Researcher: The target is a VRR-NUC domain-containing protein from a Thermoprotei archaeon, with this sequence: MRRRVKNPYRKGLRFEYRVRDALAELGLLVIRCARSKGTKWGLPSYDLVAIAPGPRVYLIECKAYEGARRDPKAGECARLYNCEYVVVTPSTLKSFIERVREEVREAIQEVMG

The starting design is an 89-residue minibinder: MSLKDELKFAAEQVLKKAKTSKDPKKREIIKEIVDAVLNEDFDSFRDIFKKIQKLIQKLEKFDDDDDSDVGKALAMVLIALANLYRANK

Here is the predicted structure of the unmutated complex.
């Protein structure tokens, strides 16, 4: 049973790269965050940080499975830094990317002068 | 602590973490990002965004040297930078 998920760590990494690549294709600046919890600021472990024009910042957890729970601490930390905390799963990826695409378009329109 | 002080602190952490990287070319790109963030005058966030984006693209060409602590520290620099520009419009 569990041996069918031979390397769940690698599955999570592949999904994380898929999310990163989708955001980068929209022109966002995307950084993969540390796997270690060694941050000096106590920043929760997000999988990705993505920066859009505006600027607008997304702090992203990538979960390759459905039903993933939001971490309240990660949400509160993102709010304190004026960032948006997002949990992305395979079922929500498409809608998230479309929302980001529209927000980038709107930000560019506001700056065009 | 001001937004500029937060940015300086984050940038110093990136440089500290980058010292453990084995690839001198990777370290140079990271230093260039930090130098741009701290020392270059940009008229707008768009200008610094474009420069940082190009440097991040170069940095991504470095394969398996997964400096996870450097990546997190760099993310904090970008968050601090974004907040600084939001506050200044």
């Amino acid at each position: 049973m569990r041996r069918r998920v031979k390397n769940p760590y690698r599955k999570g990494l592949r999904f994380e790269y898929r999310v990163r690549d989708a955001l980068a294709e929209l022109g966002l600046l995307v950084i993969r965050c540390a796997r270690s919890k060694g941050t000096k600021w106590g920043l929760p472990s997000y999988d990705l940080v993505a920066i859009a024009p505006g600027p607008r910042v997304y702090l992203i957890e990538c979960k390759a499975y459905e039903g993933a729970r939001r971490d309240p601490k990660a949400g509160e930390c993102a709010r304190l830094y004026n960032c948006e905390y997002v949990v992305v799963t395979p079922s929500t990826l498409k809608s998230f990317i479309e929302r980001v695409r529209e927000e980038v378009r709107e930000a560019i329109q506001e700056v065009m002068g | 602590m001001s937004l500029k002080d937060e940015l300086k602190f984050a940038a110093e952490q990136v440089l500290k973490k980058a010292k453990t990287s084995k690839d001198p070319k990777k370290r140079e790109i990271i230093k260039e990002i930090v130098d741009a963030v701290l020392n270059e005058d940009f008229d707008s966030f768009r200008d610094i965004f474009k420069k940082i984006q190009k440097l991040i693209q170069k940095l991504e060409k470095f394969d398996d040297d997964d400096d996870s602590d450097v990546g997190k520290a760099l993310a904090m620099v970008l968050i601090a930078l974004a907040n600084l520009y939001r506050a200044n419009k």

How does it sit?

Modeller: Binder helices 3 and 4 lie across the target's strands. F45, F49, I52, I56, L74, A75, L78 and I79 cover a hydrophobic patch formed by target L29, I31, V49, I51, P55 and L59. Near the end of helix 4, binder N83 and R86 hydrogen-bond to the backbone of target Y81 and N82, while helix 1 meets target W41. Every structure and change in binding here is computed, and none is measured.

Researcher: What does D66E with R86F do?

Modeller: Binder D66 sits in a loop without lasting target contact, while R86 rests on target P55 and bonds to the N82 backbone. The mutant is predicted to bind worse. E66 stays clear, and F86 touches both target residues but cannot donate a side-chain hydrogen bond. That loss is the likely cost, though the edits are not separated.

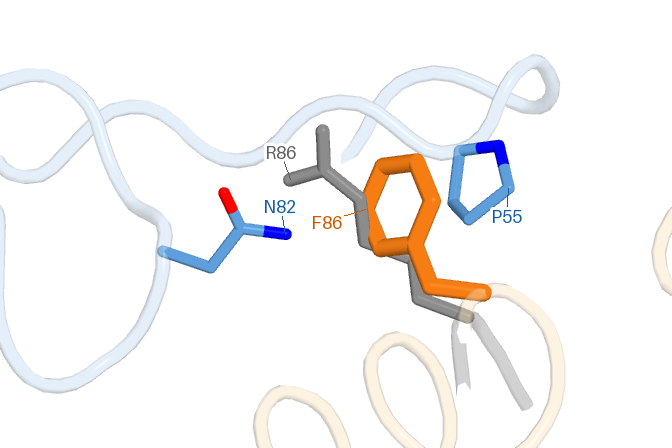
R86F beside target P55 and N82, with the old side chain gray, the new one orange and target residues blue. Here and below, any dashes link polar atoms that lie close in one sampled model; the text follows the consensus of the predictions, so the two can differ.

Researcher: And Q13N, in helix 1?

Modeller: Q13 lies against target W41. The edit is expected to help, and this mutant becomes the incumbent. The shorter amide has no steady contact, while binder F45 gains target P53 and Q53 replaces I56 and L78 against target L29. These shifts do not clearly explain the gain.

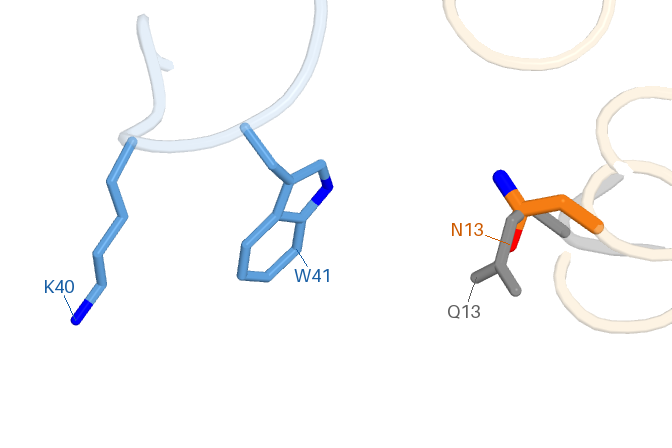
Q13N with target K40 and W41.

Researcher: What about Q53K with R86K?

Modeller: Q53, in helix 3, bonds to the backbone of target G27 and touches L29. R86 now bonds to the backbone at both target P55 and N82. The pair is predicted to be beneficial and is carried forward. The lysines keep the G27 and N82 bonds, and binder R46, F49 and K50 gain contacts with target E110 or V111. That wider footprint may be the reason, but neither edit can be credited alone.

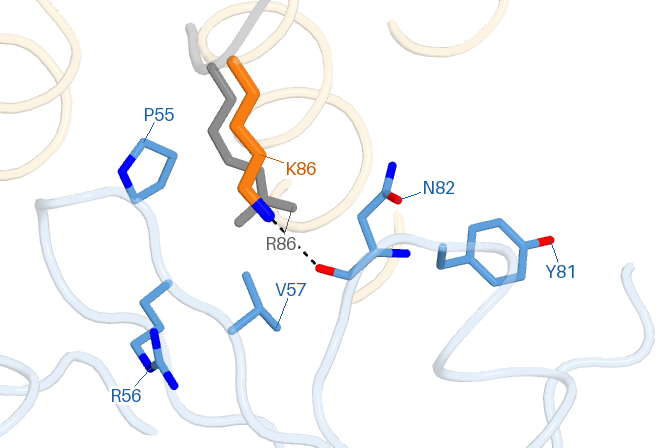
R86K among target P55, R56, V57, Y81 and N82.

Researcher: How does D69N compare?

Modeller: D69, early in helix 4, only grazes target S36. Removing its charge is predicted to be neutral, so the incumbent stays. N69 holds no contact, and there was probably little to lose.

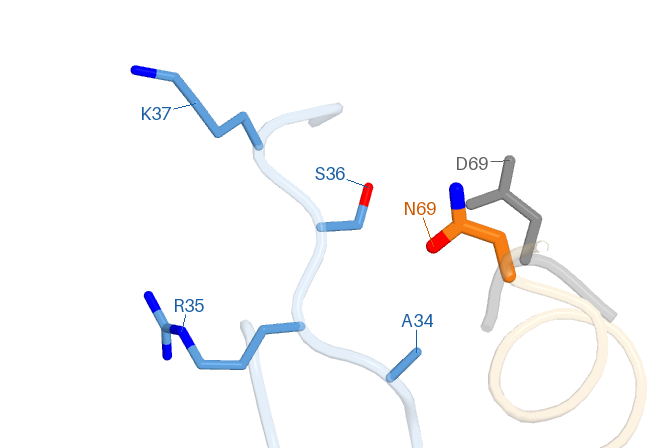
D69N near target A34, R35, S36 and K37.

Researcher: Suppose helix 4 takes M76D, A82F and N83P.

Modeller: M76 nestles against target L43 and Y81, A82 touches P55, and N83 hydrogen-bonds to Y81 and N82. This mutant is predicted to bind far worse. The pose moves, with D76 against target K40, F82 against I51 and P55, and P83 out of contact. A charge replaces a hydrophobic side chain, and proline both removes the bonds and tends to disrupt helices, so several causes are plausible.

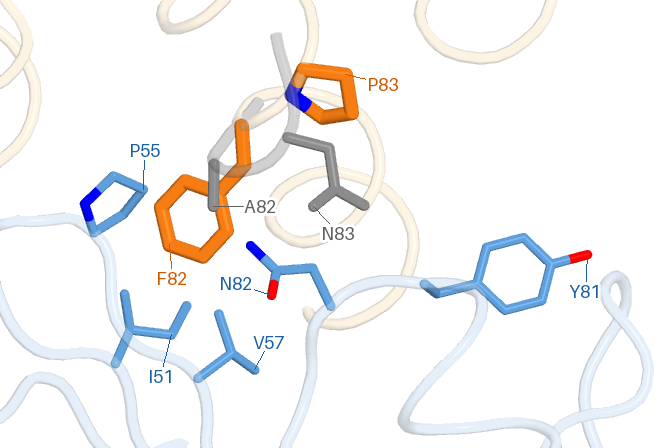
A82F and N83P with target I51, P55, V57, Y81 and N82.

Researcher: What happens with F49N?

Modeller: From helix 3, the F49 ring spans target L29, I51, A52, P53 and V111. The edit is expected to hurt badly. N49 merely brushes target G27 and L29, and binder R46, K50 and K53 lose contacts, although E60 gains a salt bridge to target R20. A small polar amide probably cannot fill this broad hydrophobic site.

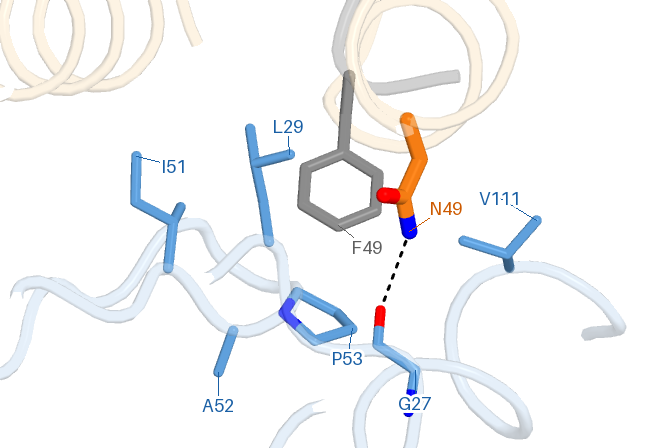
F49N amid target G27, L29, I51, A52, P53 and V111.

Researcher: And F9R, I79V and N83S together?

Modeller: F9, in helix 1, has no steady contact in the incumbent. I79 sits against target Y81 and C83, and N83 bonds to Y81 and N82. The combination is predicted to be very harmful. R9 skims target W41, V79 no longer reaches C83, and S83 keeps only the Y81 bond. Shortening the helix 4 side chains may loosen the fit, though F9R could also disturb the binder's fold.

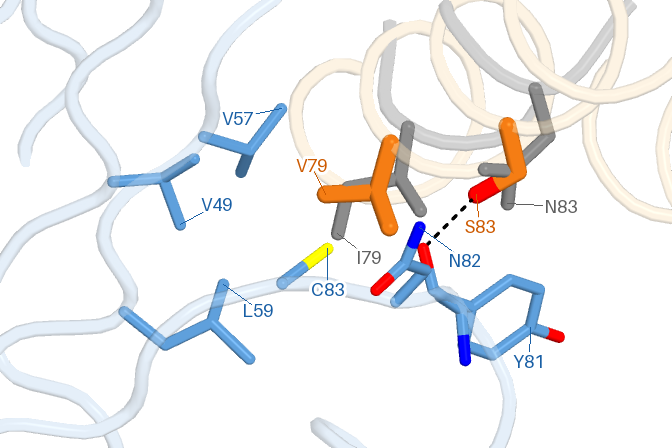
I79V and N83S with target V49, V57, L59, Y81, N82 and C83.

Researcher: What does reversing a charge with K72E do?

Modeller: K72, in helix 4, touches target L43 and bonds to its backbone. The reversal is predicted to be harmless, and the incumbent stands. E72 makes only glancing contact with target C33, T39, W41 and L43, suggesting that the lysine's bond is dispensable.

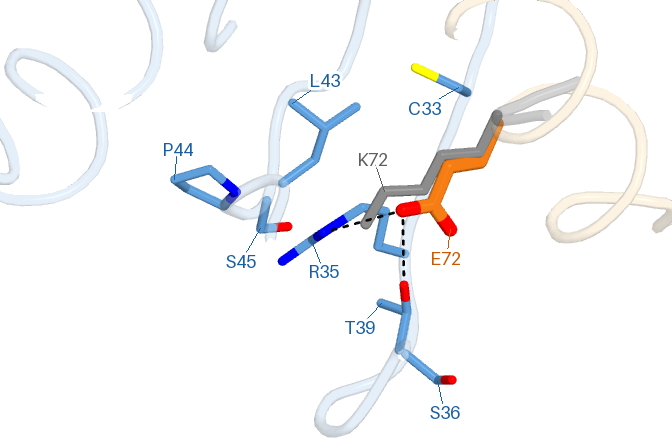
K72E near target C33, R35, S36, T39, L43, P44 and S45.

Researcher: How do N13S, I56T and E60N fare?

Modeller: In the incumbent, N13 now touches target W41. On helix 3, I56 covers target L29 and I31, and E60 grazes V30. Together the edits are predicted to be deleterious. S13 loses W41, T56 keeps both neighbours, and N60 gains a bond to the V30 backbone. Threonine's hydroxyl may suit the hydrophobic patch poorly, but its effect is not isolated.

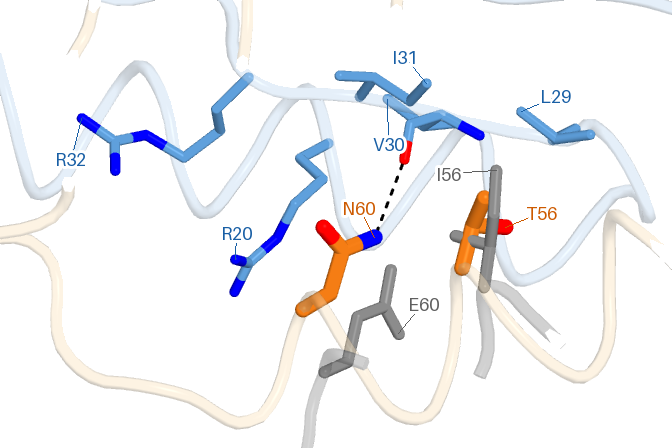
I56T and E60N with target R20, L29, V30, I31 and R32.

Researcher: What about L74H with L78E?

Modeller: Both helix 4 leucines contact target I31, and L78 also reaches L29 and I51. The mutant is predicted to bind much worse. No reliable placement emerges, so its contacts are unknown. Burying polar or charged groups against these strands would presumably cost them their water with little in return.

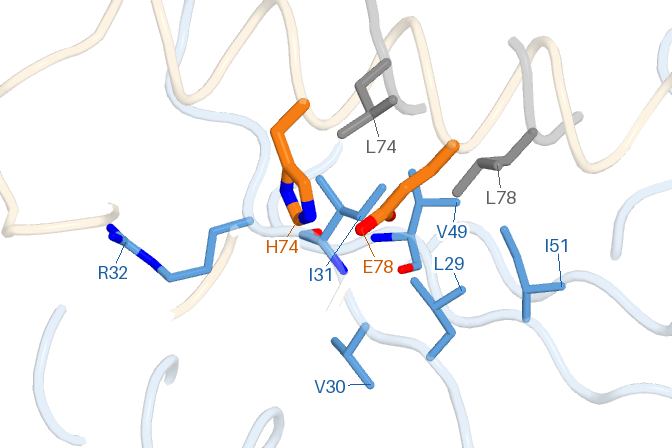
L78E and L74H, laid onto the earlier design's pose, with target L29, V30, I31, R32, V49 and I51.

Researcher: And F49V, K53N and D69N?

Modeller: F49 fills the site between target L29 and V111, K53 bonds to the G27 backbone, and D69 brushes S36. These edits are expected to hurt greatly. V49 on the binder hardly reaches target L29, N53 touches L29 without the G27 bond, and N69 is free. D69N alone was predicted neutral, which points to the other edits. As with F49N, losing the ring seems the main suspect, so hydrophobicity without size may not suffice.

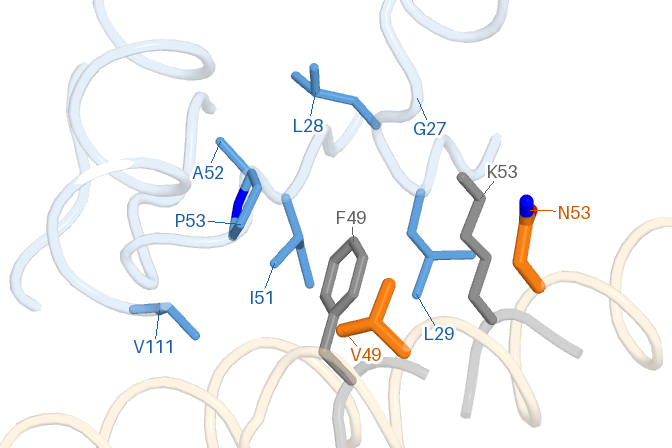
F49V and K53N with target G27, L28, L29, I51, A52, P53 and V111.

Researcher: What of D69Q with G71V?

Modeller: D69 lies lightly against target S36, and G71, also in helix 4, against I31, R32 and C33. The pair is predicted to be neutral and is not kept. Q69 grazes target S36 and K37, and V71 has the same faint contacts as glycine. There seems to be room here, but little to grip.

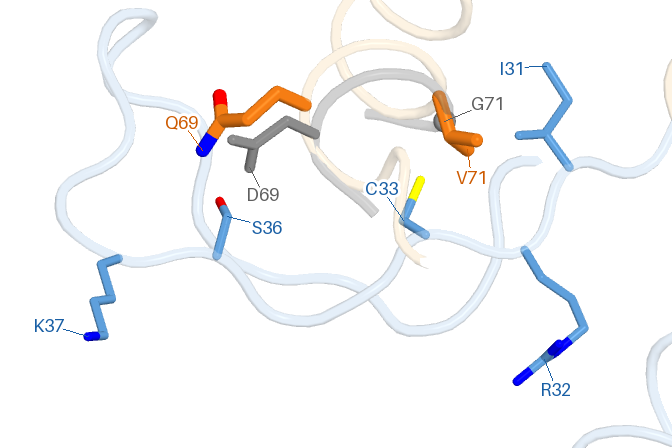
G71V and D69Q beside target I31, R32, C33, S36 and K37.

Researcher: How about K17E, I56V and E60Q?

Modeller: K17, in helix 1, has no lasting contact. I56 covers target L29 and I31, and E60 skims V30. This mutant is predicted to bind better and takes over as the incumbent. E17 forms a salt bridge with target K40 and touches W41, V56 keeps L29, and Q60 bonds to the V30 backbone. Binder D69 also pairs with K40. Acids facing that lysine plausibly contribute, though no edit is isolated. N60 made the V30 bond in a losing mutant, so that bond guarantees nothing.

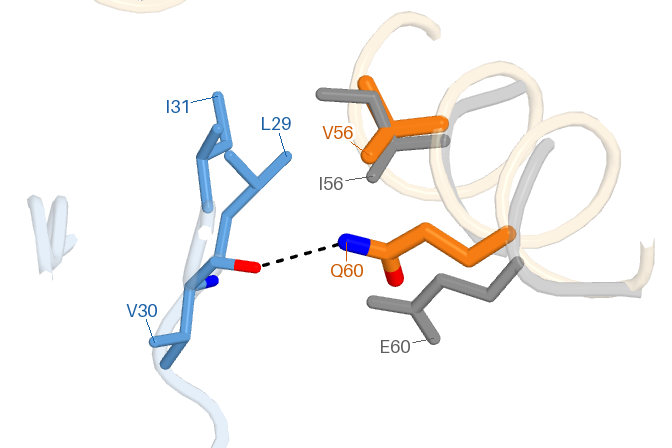
I56V and E60Q with target L29, V30 and I31.

Researcher: What does K16E do?

Modeller: K16, in helix 1, makes no steady contact. The edit is predicted to be harmless, leaving the incumbent in place. E16 also stays clear of the target, so its charge probably has no partner.

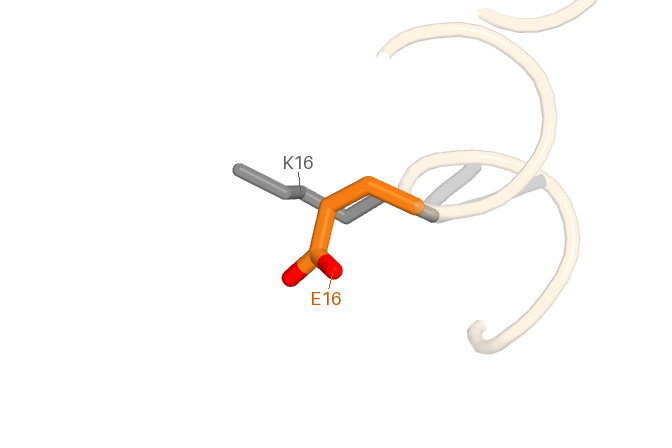
K16E, with no target residue close enough to be drawn.

Researcher: And N83L?

Modeller: N83 bonds to target N82 and the backbone of Y81. The swap is predicted to be strongly deleterious. L83 rests on Y81 without either bond, and binder E17 loses target K40 and W41. Leucine is similar in size to asparagine, so the polar amide is probably what matters.

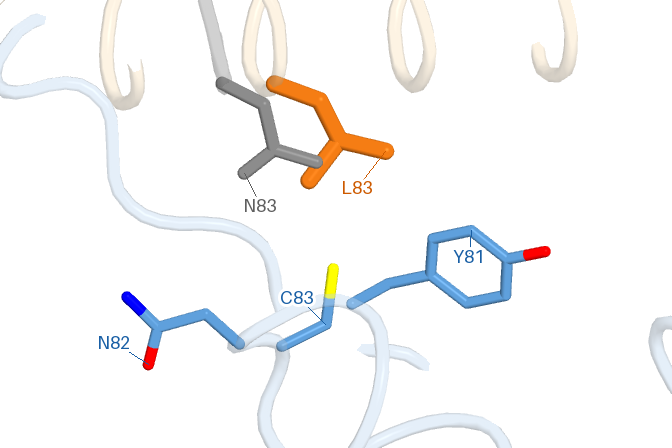
N83L against target Y81, N82 and C83.

Researcher: What happens with I52F and L74Y?

Modeller: I52, in helix 3, just reaches target L29, while L74 sits on I31. The mutant is predicted to bind far worse. The rings keep those same contacts, but binder F49 loses target I51, E17 loses its K40 salt bridge, and D69 its bond to S36. The added bulk may distort the fit, though either edit could be responsible.

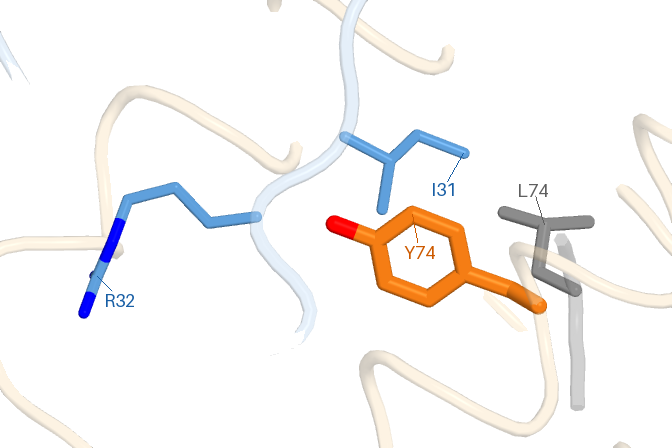
L74Y beside target I31 and R32.

Researcher: How do K16E, R46I and K72E compare?

Modeller: K16 is free, while R46, in helix 3, forms a salt bridge with target E110 and touches V111. K72 now reaches into the target loop, bonding to the backbone of G38, L43 and P44. The set is predicted to be neutral and is not carried forward. E16 grazes target W41, I46 moves to P53, and E72 bonds to S36, W41 and L43. New contacts may offset the lost ones.

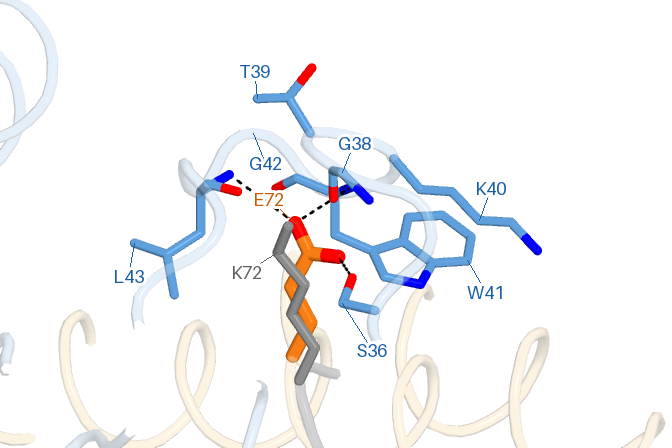
K72E with target S36, G38, T39, K40, W41, G42 and L43.

Researcher: And K50W with A73Y?

Modeller: K50, in helix 3, touches target V111, and A73, in helix 4, touches W41. The pair is expected to hurt, so the incumbent remains. W50 has no steady contact. Y73 hydrogen-bonds to W41, but binder E17 and D69 lose their salt bridges to target K40. The tyrosine may crowd that loop, although K50W could share the blame.

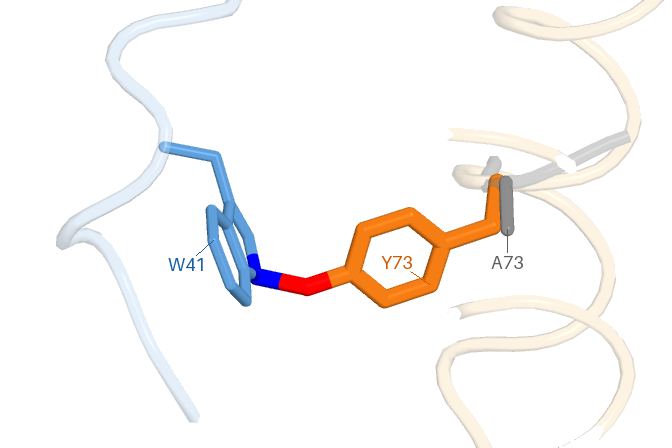
A73Y against target W41.

Researcher: Which design is best overall, and what does this target want?

Modeller: The best carries Q13N, K17E, Q53K, I56V, E60Q and R86K. It has a confidently modelled interface and is predicted to bind far better than the start. Its sequence is: MSLKDELKFAAENVLKEAKTSKDPKKREIIKEIVDAVLNEDFDSFRDIFKKIKKLVQKLQKFDDDDDSDVGKALAMVLIALANLYKANK

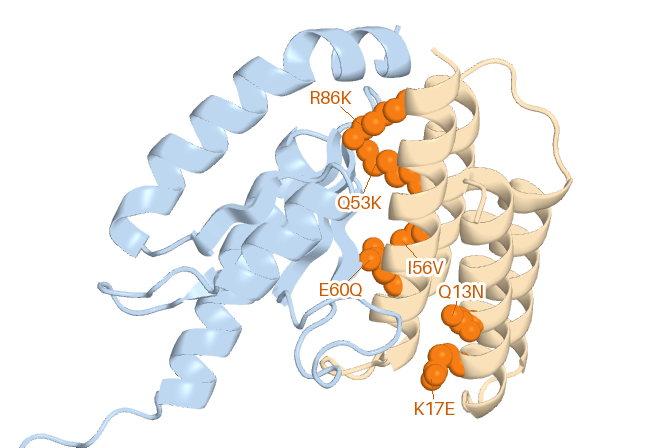
The final complex, with the target pale blue, the binder pale orange and side chains that differ from the start as orange spheres.

Modeller: The predictions favor a snug hydrophobic cover over target L29, I31 and I51, with a large ring at binder 49 and leucines at 74 and 78. They favor keeping binder M76 and I79 against target L43 and Y81, although these changed only alongside other edits.

Around that core, they favor asparagine at binder 83 for target Y81 and N82, and hydrogen-bond donors such as lysine at 53 and 86 for the target backbone. An acid at binder 17, facing target K40, looks useful but is not isolated. Binder 16, 46, 69, 71 and 72 tolerate the substitutions tried.

They disfavor shrinking F49 or replacing the N83 amide. On the evidence of combined edits, they also disfavor polar groups in the hydrophobic core and added aromatic bulk at binder 50, 52, 73 and 74.